# Substitutions in a minibinder against a DNA primase/nucleoside triphosphatase C-terminal domain-containing protein

The target is a DNA primase/nucleoside triphosphatase C-terminal domain-containing protein.

Target sequence: MSASHFQQFLTEATASDPSGDSPLGPDCLYGLYVSWAELHGLTPKPDQAFRAGMLRCGVDIRNSRLRMKGPAAADYILSSYPAVA

Starting binder sequence: SFTKKQRQDIKEIIALLKVFETLTDEAGKSDEGFEAFFKENGEKFDDVINIFMLALAKKATDKDIARVREIRKELEKSHPAAKALYEKYLKELQ

Modelled complex:
């Protein structure tokens, strides 16, 4: 595989959001990663390892300028929004 | 806090995402079905996700909500089961 585990996650589940209109905070980014890993039949790495991986990929988790996309985003949204507002 | 309209809009978006998830699961029973579904519907799917995030940030416009409804109607045309699924999921959210 030519891309790292975390780089594959970023490629498949995120896209650039230079406007910053779609808030994707550190907890949301980790939750998205967990959903992505589970959809691929993988055991997600712990939060500390994830944060280190994001740093290696050049992602500032506190200001990522990323939006979520794809099947992992839908899974994360639907698992994270169980109660009707 | 969200207004009553904002809450209803969010429910409509969630119901549509549930329809997409169900159709994706059905298409994903084969590699060909999964790829065809996302080639046809991937951009619509991503639009709905983005509008959901805008709605959570209280930034979704009436035009954004109209786009969600437009996507739903298009999906119902291409996948007739989507209409019944949407009505079921929306009812469950009320």
């Amino acid at each position: 595989m030519s891309a790292s585990h975390f780089q594959q996650f970023l490629t498949e589940a995120t896209a650039s959001d230079p406007s910053g209109d779609s808030p994707l905070g550190p907890d949301c980014l980790y939750g998205l990663y967990v959903s992505w890993a589970e959809l691929h039949g993988l055991t997600p790495k712990p939060d500390q390892a994830f944060r280190a991986g994001m740093l290696r990929c050049g992602v500032d988790i506190r200001n990522s300028r990323l939006r979520m996309k794809g099947p992992a985003a839908a899974d994360y949204i639907l698992s994270s929004y169980p109660a009707v507002a | 806090s969200f207004t009553k309209k904002q809450r209803q809009d969010i429910k409509e978006i969630i119901a549509l995402l549930k329809v997409f998830e169900t159709l994706t699961d059905e298409a994903g029973k084969s590699d060909e079905g999964f790829e065809a579904f996302f080639k046809e519907n991937g951009e619509k799917f991503d639009d709905v996700i983005n509008i959901f995030m805008l709605a959570l940030a209280k930034k979704a416009t009436d035009k954004d909500i109209a786009r969600v409804r437009e996507i739903r109607k298009e999906l119902e045309k291409s996948h007739p089961a989507a209409k019944a699924l949407y009505e079921k999921y929306l009812k469950e959210l009320q």

All structures and effects of sequence changes described here come from computational prediction, not measurement.

## Mutant 1: F2Y

F2, in the first helix of the starting binder, has no consistent contact with the target. The binder carrying F2Y is predicted to match the starting design in binding. Y2 also finds no steady partner, which may explain why its added hydroxyl matters little. Although binder N50 now rests against target R67, the starting design remains the current lead.

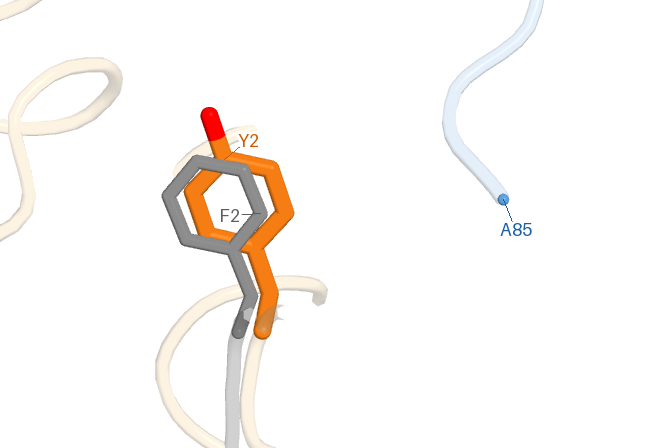
F2Y is shown with target A85, with the old side chain in gray, the new one in orange and the target in blue. The close-ups each come from a single predicted structure, whose polar contacts are dashed; some don't hold up in repeat predictions, and the text doesn't count them.

## Mutant 2: R7K+D46E+K59Y

Binder R7 in helix 1 grazes target A85, D46 in helix 2 hydrogen-bonds to the backbone of target G70, and the loop residue K59 grazes target D21. If we introduce R7K+D46E+K59Y, we expect looser binding. The mutant cannot be placed reliably on the target, so its contacts are unknown. Disturbing the backbone hydrogen bond is a possible cause, but the three effects cannot be separated, and none of the substitutions is kept.

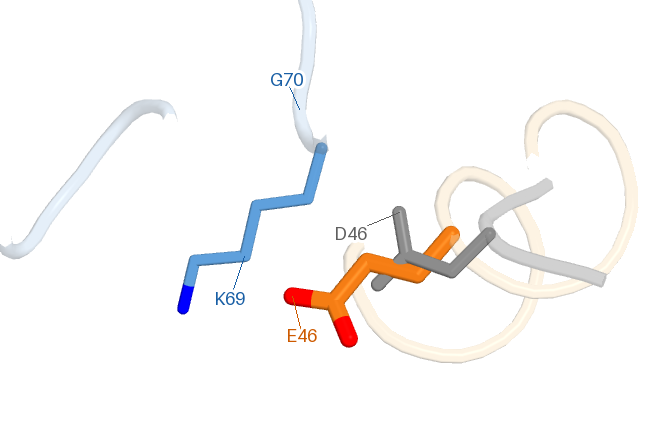
D46E is shown with target K69 and G70.

## Mutant 3: K59R

K59R changes only the binder loop lysine that brushes target D21. The modeled complex suggests that binding is essentially unchanged from the current lead. R59 lies at the edge of target G20, D21 and P23. It keeps the positive charge and still makes only glancing contact, which probably accounts for the tie. K59 stays.

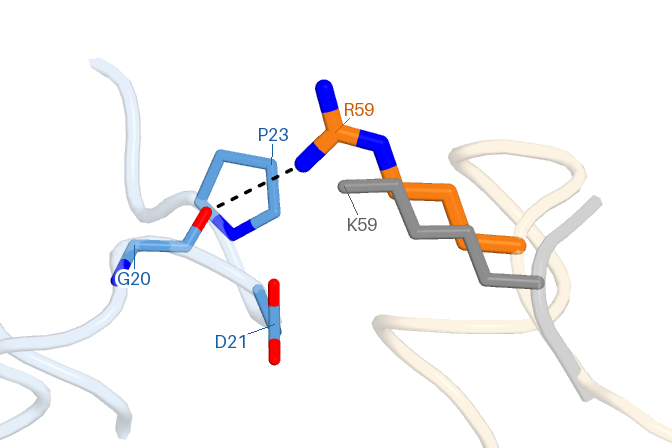
K59R is shown with target G20, D21 and P23.

## Mutant 4: E21K

E21, in binder helix 1, lies against target L78, with its negative charge close to that of target D75. When it is changed to lysine, the predicted outcome for binding is a large improvement.

K21 keeps the contact with L78, settles against D75 and forms a salt bridge with it. The likely explanation is that one substitution both removes a repulsion and supplies an attraction, while the hydrocarbon stem of lysine still covers the target leucine. This mutant becomes the current lead.

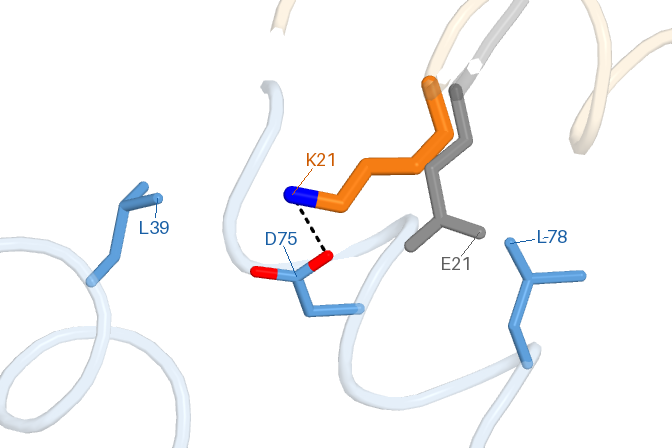
E21K is shown with target L39, D75 and L78.

## Mutant 5: I10V+I14L+M53Q

In helix 1 of the current lead, I10 contacts target V84, and I14 skims target L78, Y81 and V84. M53, in helix 2, sits against target M68. For I10V+I14L+M53Q, the prediction is about the same binding, and the lead is retained.

The shorter V10 loses its contact, while L14 meets target Y81 and V84. Q53 touches target S22 and M68 and hydrogen-bonds to the M68 backbone. Elsewhere, binder L17 reaches target A74 and binder K59 forms a salt bridge with target D21, but binder I49 leaves target I77. These gains and losses may cancel.

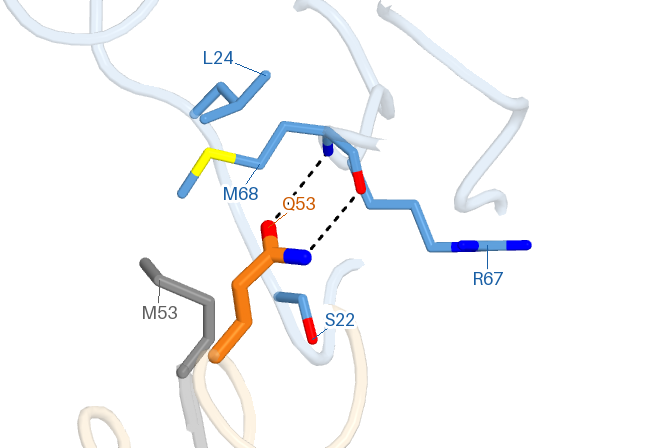
M53Q is shown with target S22, L24, R67 and M68.

## Mutant 6: K18F

K18, in binder helix 1, leans on target L78. The K18F variant's engagement with the target is predicted to weaken. F18 still contacts L78, and binder L17 joins it there, but binder F45 loses touch with target P71. The rigid ring may shift the way the helices sit, or the lost positive charge may matter near the acidic target D75. K18 is kept.

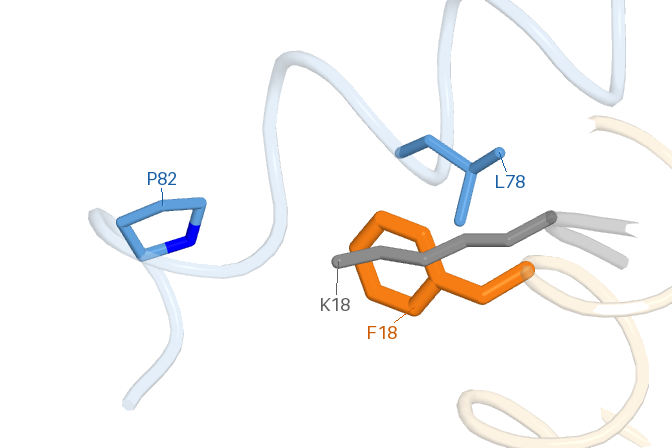
K18F is shown with target L78 and P82.

## Mutant 7: K58G

K58 lies in a binder loop and makes no lasting contact with the target. The binder carrying K58G is predicted to underperform the current lead and is set aside. G58 has no target partner either, so the contacts do not explain the result. Glycine permits many more backbone conformations than lysine and might make the loop less ordered.

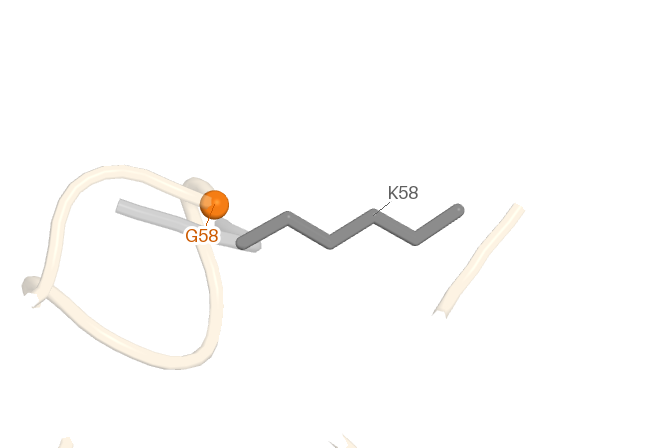
K58G is shown with no target residue near enough to be drawn.

## Mutant 8: F2Y+L17E+F38L

In the current lead, F2 and L17 of helix 1 contact target V84 and I77, respectively, and F38 of helix 2 covers target P71. If we introduce F2Y+L17E+F38L, we expect much looser binding.

No dependable bound structure emerges, and the mutant is dropped. L17E is a plausible contributor, because holding a carboxylate against isoleucine strips it of water without offering a polar partner. The smaller side chain at binder position 38 could also be responsible.

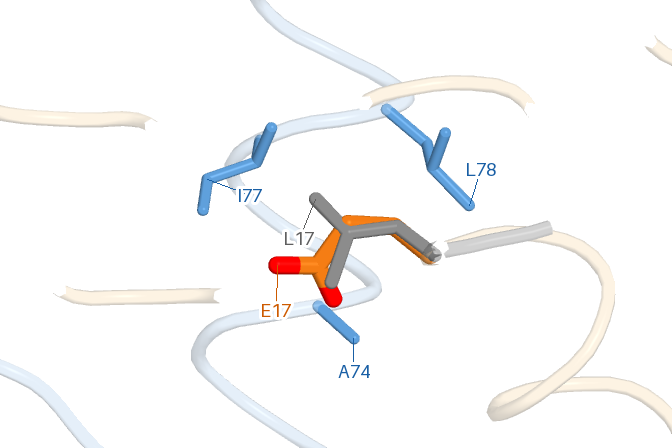
L17E is shown with target A74, I77 and L78.

## Mutant 9: F2I

F2I replaces the binder ring that touches target V84 with a branched aliphatic side chain. The modeled complex suggests no appreciable change in binding. I2 does not maintain the contact, so this interaction near the binder's N-terminus appears dispensable. The current lead stands.

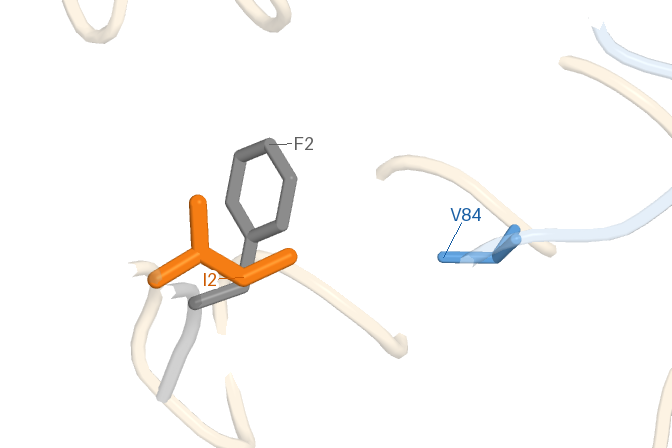
F2I is shown with target V84.

## Mutant 10: K11Y+F52E+M53I

Binder K11, in helix 1, only brushes target V84 and A85. In helix 2, F52 lies against target I77 and Y81, and M53 against target M68. With K11Y+F52E+M53I, the predicted outcome for binding is a steep decline.

The binder's placement is too uncertain to assign contacts. F52E puts a charge where an aromatic ring covered a largely nonpolar surface, making it a reasonable suspect, although its effect is not isolated. None of the substitutions is carried forward.

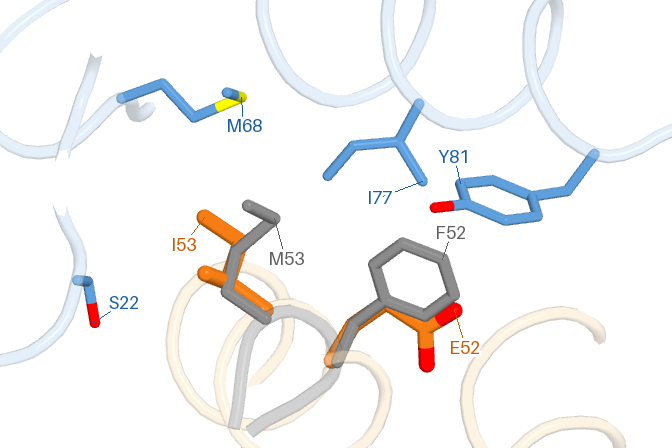
F52E+M53I is shown with target S22, M68, I77 and Y81.

## Mutant 11: K18A+F38V+M53L

Binder K18, F38 and M53 contact target L78, P71 and M68, respectively. For K18A+F38V+M53L, the prediction is greatly weakened binding relative to the current lead.

A18 scarcely reaches target L78, and V38 has no steady partner, while L53 keeps target M68 and adds S22. Shortening side chains on both helices probably removes too much packing, though the share due to each substitution is unknown. The mutant is discarded.

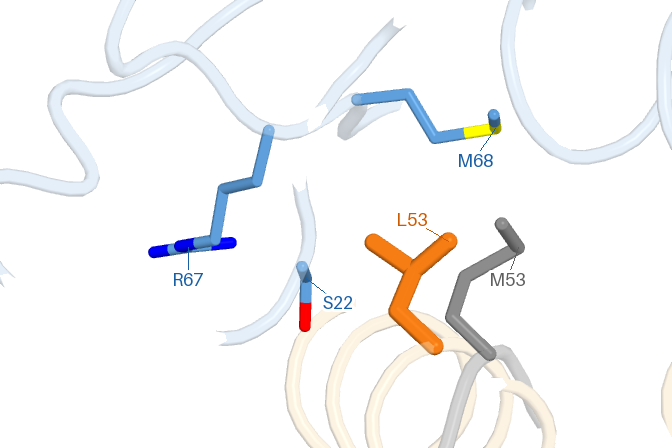
M53L is shown with target S22, R67 and M68.

## Mutant 12: N50F

N50, in binder helix 2, makes marginal contact with target R67 and M68. The N50F variant's engagement with the target is expected to remain steady. F50 rests against R67, and binder K59 gains a hydrogen bond to the backbone of target D21. These additions seem to bring little net benefit, and N50 is retained.

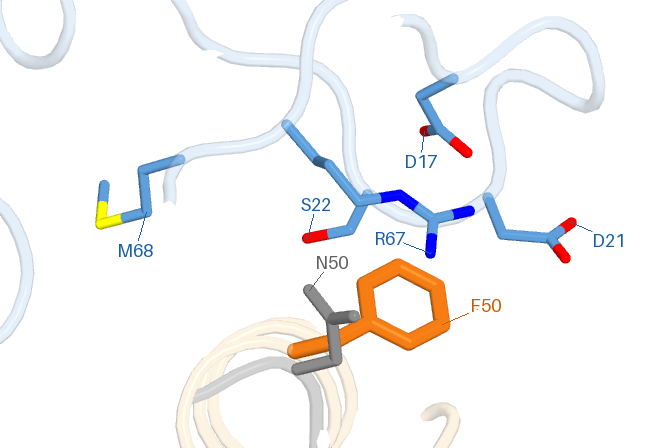
N50F is shown with target D17, D21, S22, R67 and M68.

## Mutant 13: F2W+D46W+N50E

Binder F2 touches target V84, and N50 skims target R67 and M68. Binder D46 lies along target K69 while hydrogen-bonding to the G70 backbone. The binder carrying F2W+D46W+N50E is predicted to fall far short of the current lead.

Its bound position is unresolved, and it is not kept. Tryptophan is much larger than aspartate and lacks its hydrogen-bond-accepting oxygens, so D46W may fit this target loop poorly. The other two substitutions cannot be ruled out.

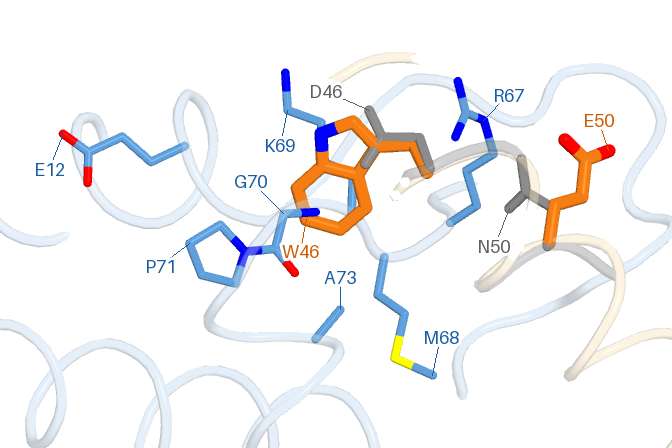
D46W+N50E is shown, with the mutant laid onto the earlier design's pose, beside target E12, R67, M68, K69, G70, P71 and A73.

## Mutant 14: F45L

F45, in binder helix 2, contacts target G70, P71 and A74, where a loop runs into a helix. The modeled complex suggests that F45L tightens binding.

L45 keeps G70 and P71 but gives up A74, and binder N50 gains a hydrogen bond to target R67. A smaller side chain that is still hydrophobic may let helix 2 seat more comfortably against this turn. The mutant, now carrying E21K+F45L, becomes the current lead.

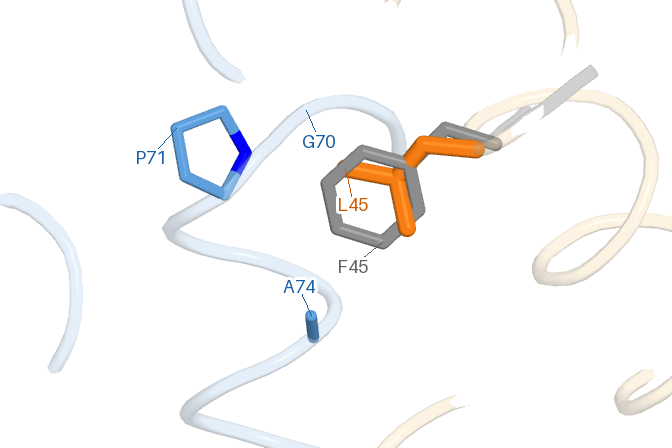
F45L is shown with target G70, P71 and A74.

## Mutant 15: I10E+K11Y+F38M

In the current lead, I10 touches target V84, K11 has no regular target partner, and F38 sits on target P71. With I10E+K11Y+F38M, the predicted outcome for binding is an improvement.

E10 hydrogen-bonds to target Y81, Y11 grazes the same tyrosine, and M38 preserves the P71 contact. The hydrogen bond from binder N50 to target R67 disappears, which suggests that it is not essential. Glutamate is a good acceptor for a tyrosine hydroxyl, and flexible methionine can reach a proline that valine missed, but no single substitution can be credited. All three are carried into the new lead.

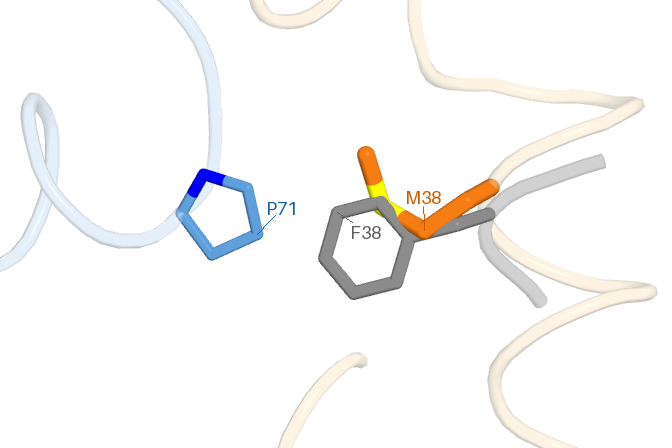
F38M is shown with target P71.

## Mutant 16: L45R+D46E+L54F

These three positions lie in binder helix 2. L45 contacts target G70 and P71, D46 engages target K69 and the G70 backbone, and L54 brushes target D21 and S22. For L45R+D46E+L54F, the prediction is weaker binding, and the current lead is retained.

R45 keeps only P71, E46 preserves the aspartate's interactions, and F54 rests on target D21. Binder I49 and L93 gain contacts with target A74 and Y81, respectively. However, binder K21 loses its salt bridge with target D75, and binder F34 and M38 both leave target P71. Together, the substitutions may shift the binder enough to trade valuable interactions for lesser ones.

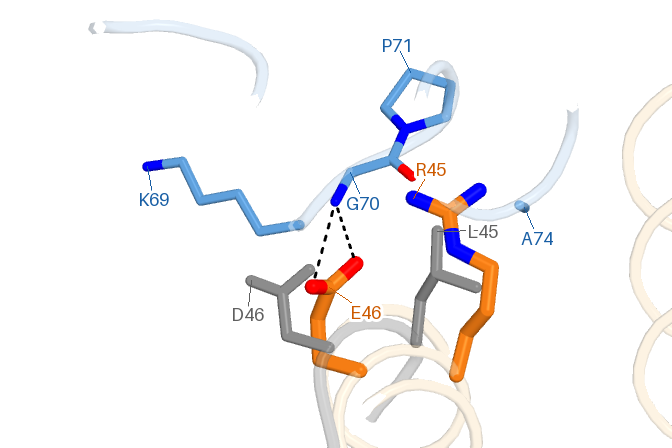
L45R+D46E is shown with target K69, G70, P71 and A74.

## Mutant 17: D46E

Here the only change is an extra methylene group in the binder side chain that contacts target K69 and the G70 backbone. The D46E variant's engagement with the target is predicted to diminish.

E46 gives up those interactions for a salt bridge with target R67. Glutamate can reach the G70 backbone, as it does in mutant 16, but every mutant containing it fares worse. Aspartate's shorter reach probably allows the hydrogen bond while leaving the rest of the interface well seated. D46 stays.

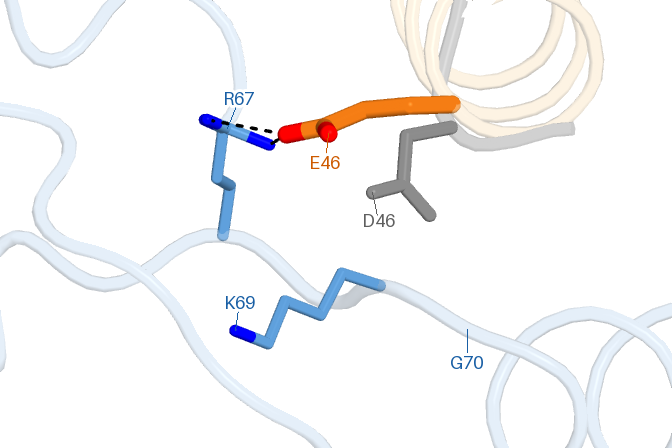
D46E is shown with target R67, K69 and G70.

## The final design: I10E+K11Y+E21K+F38M+F45L

Mutant 15 is the best design overall. It is predicted to bind far better than the starting binder, and its interface is modeled with confidence.

Final binder sequence: SFTKKQRQDEYEIIALLKVFKTLTDEAGKSDEGFEAFMKENGEKLDDVINIFMLALAKKATDKDIARVREIRKELEKSHPAAKALYEKYLKELQ

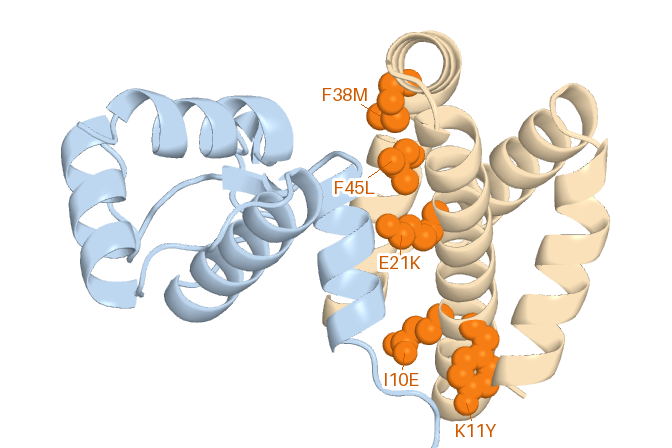
The whole final complex is shown with the target in pale blue, the binder in pale orange and the side chains that differ from the start as orange spheres.

## What the predictions favor against this target

On binder helix 1, the predictions most clearly favor lysine at position 21, which pairs with target D75 while covering L78. Beside it, hydrophobic I14 and L17 and the long side chain of K18 cover the target surface formed by I77, L78 and Y81. Position 10 accommodates a hydrogen-bond acceptor for target Y81.

On binder helix 2, they favor leucine over phenylalanine at position 45, against target G70 and P71, and aspartate at position 46 for the G70 backbone. Nonpolar side chains with sufficient reach complete this face: F34 and M38 on target P71, I49 on the target stretch from M68 to I77, F52 on target I77 and Y81, and M53 on target M68. The single substitutions tried at binder positions 2, 50 and 59 make little difference.

The predictions disfavor an acid facing target D75 and, in the binder, a longer acid at position 46, phenylalanine at 18 and glycine at 58. Less certainly, because the evidence comes from combined substitutions, they also argue against charges at binder positions 17, 45 and 52, a bulky ring at 46, and short side chains at 18 and 38.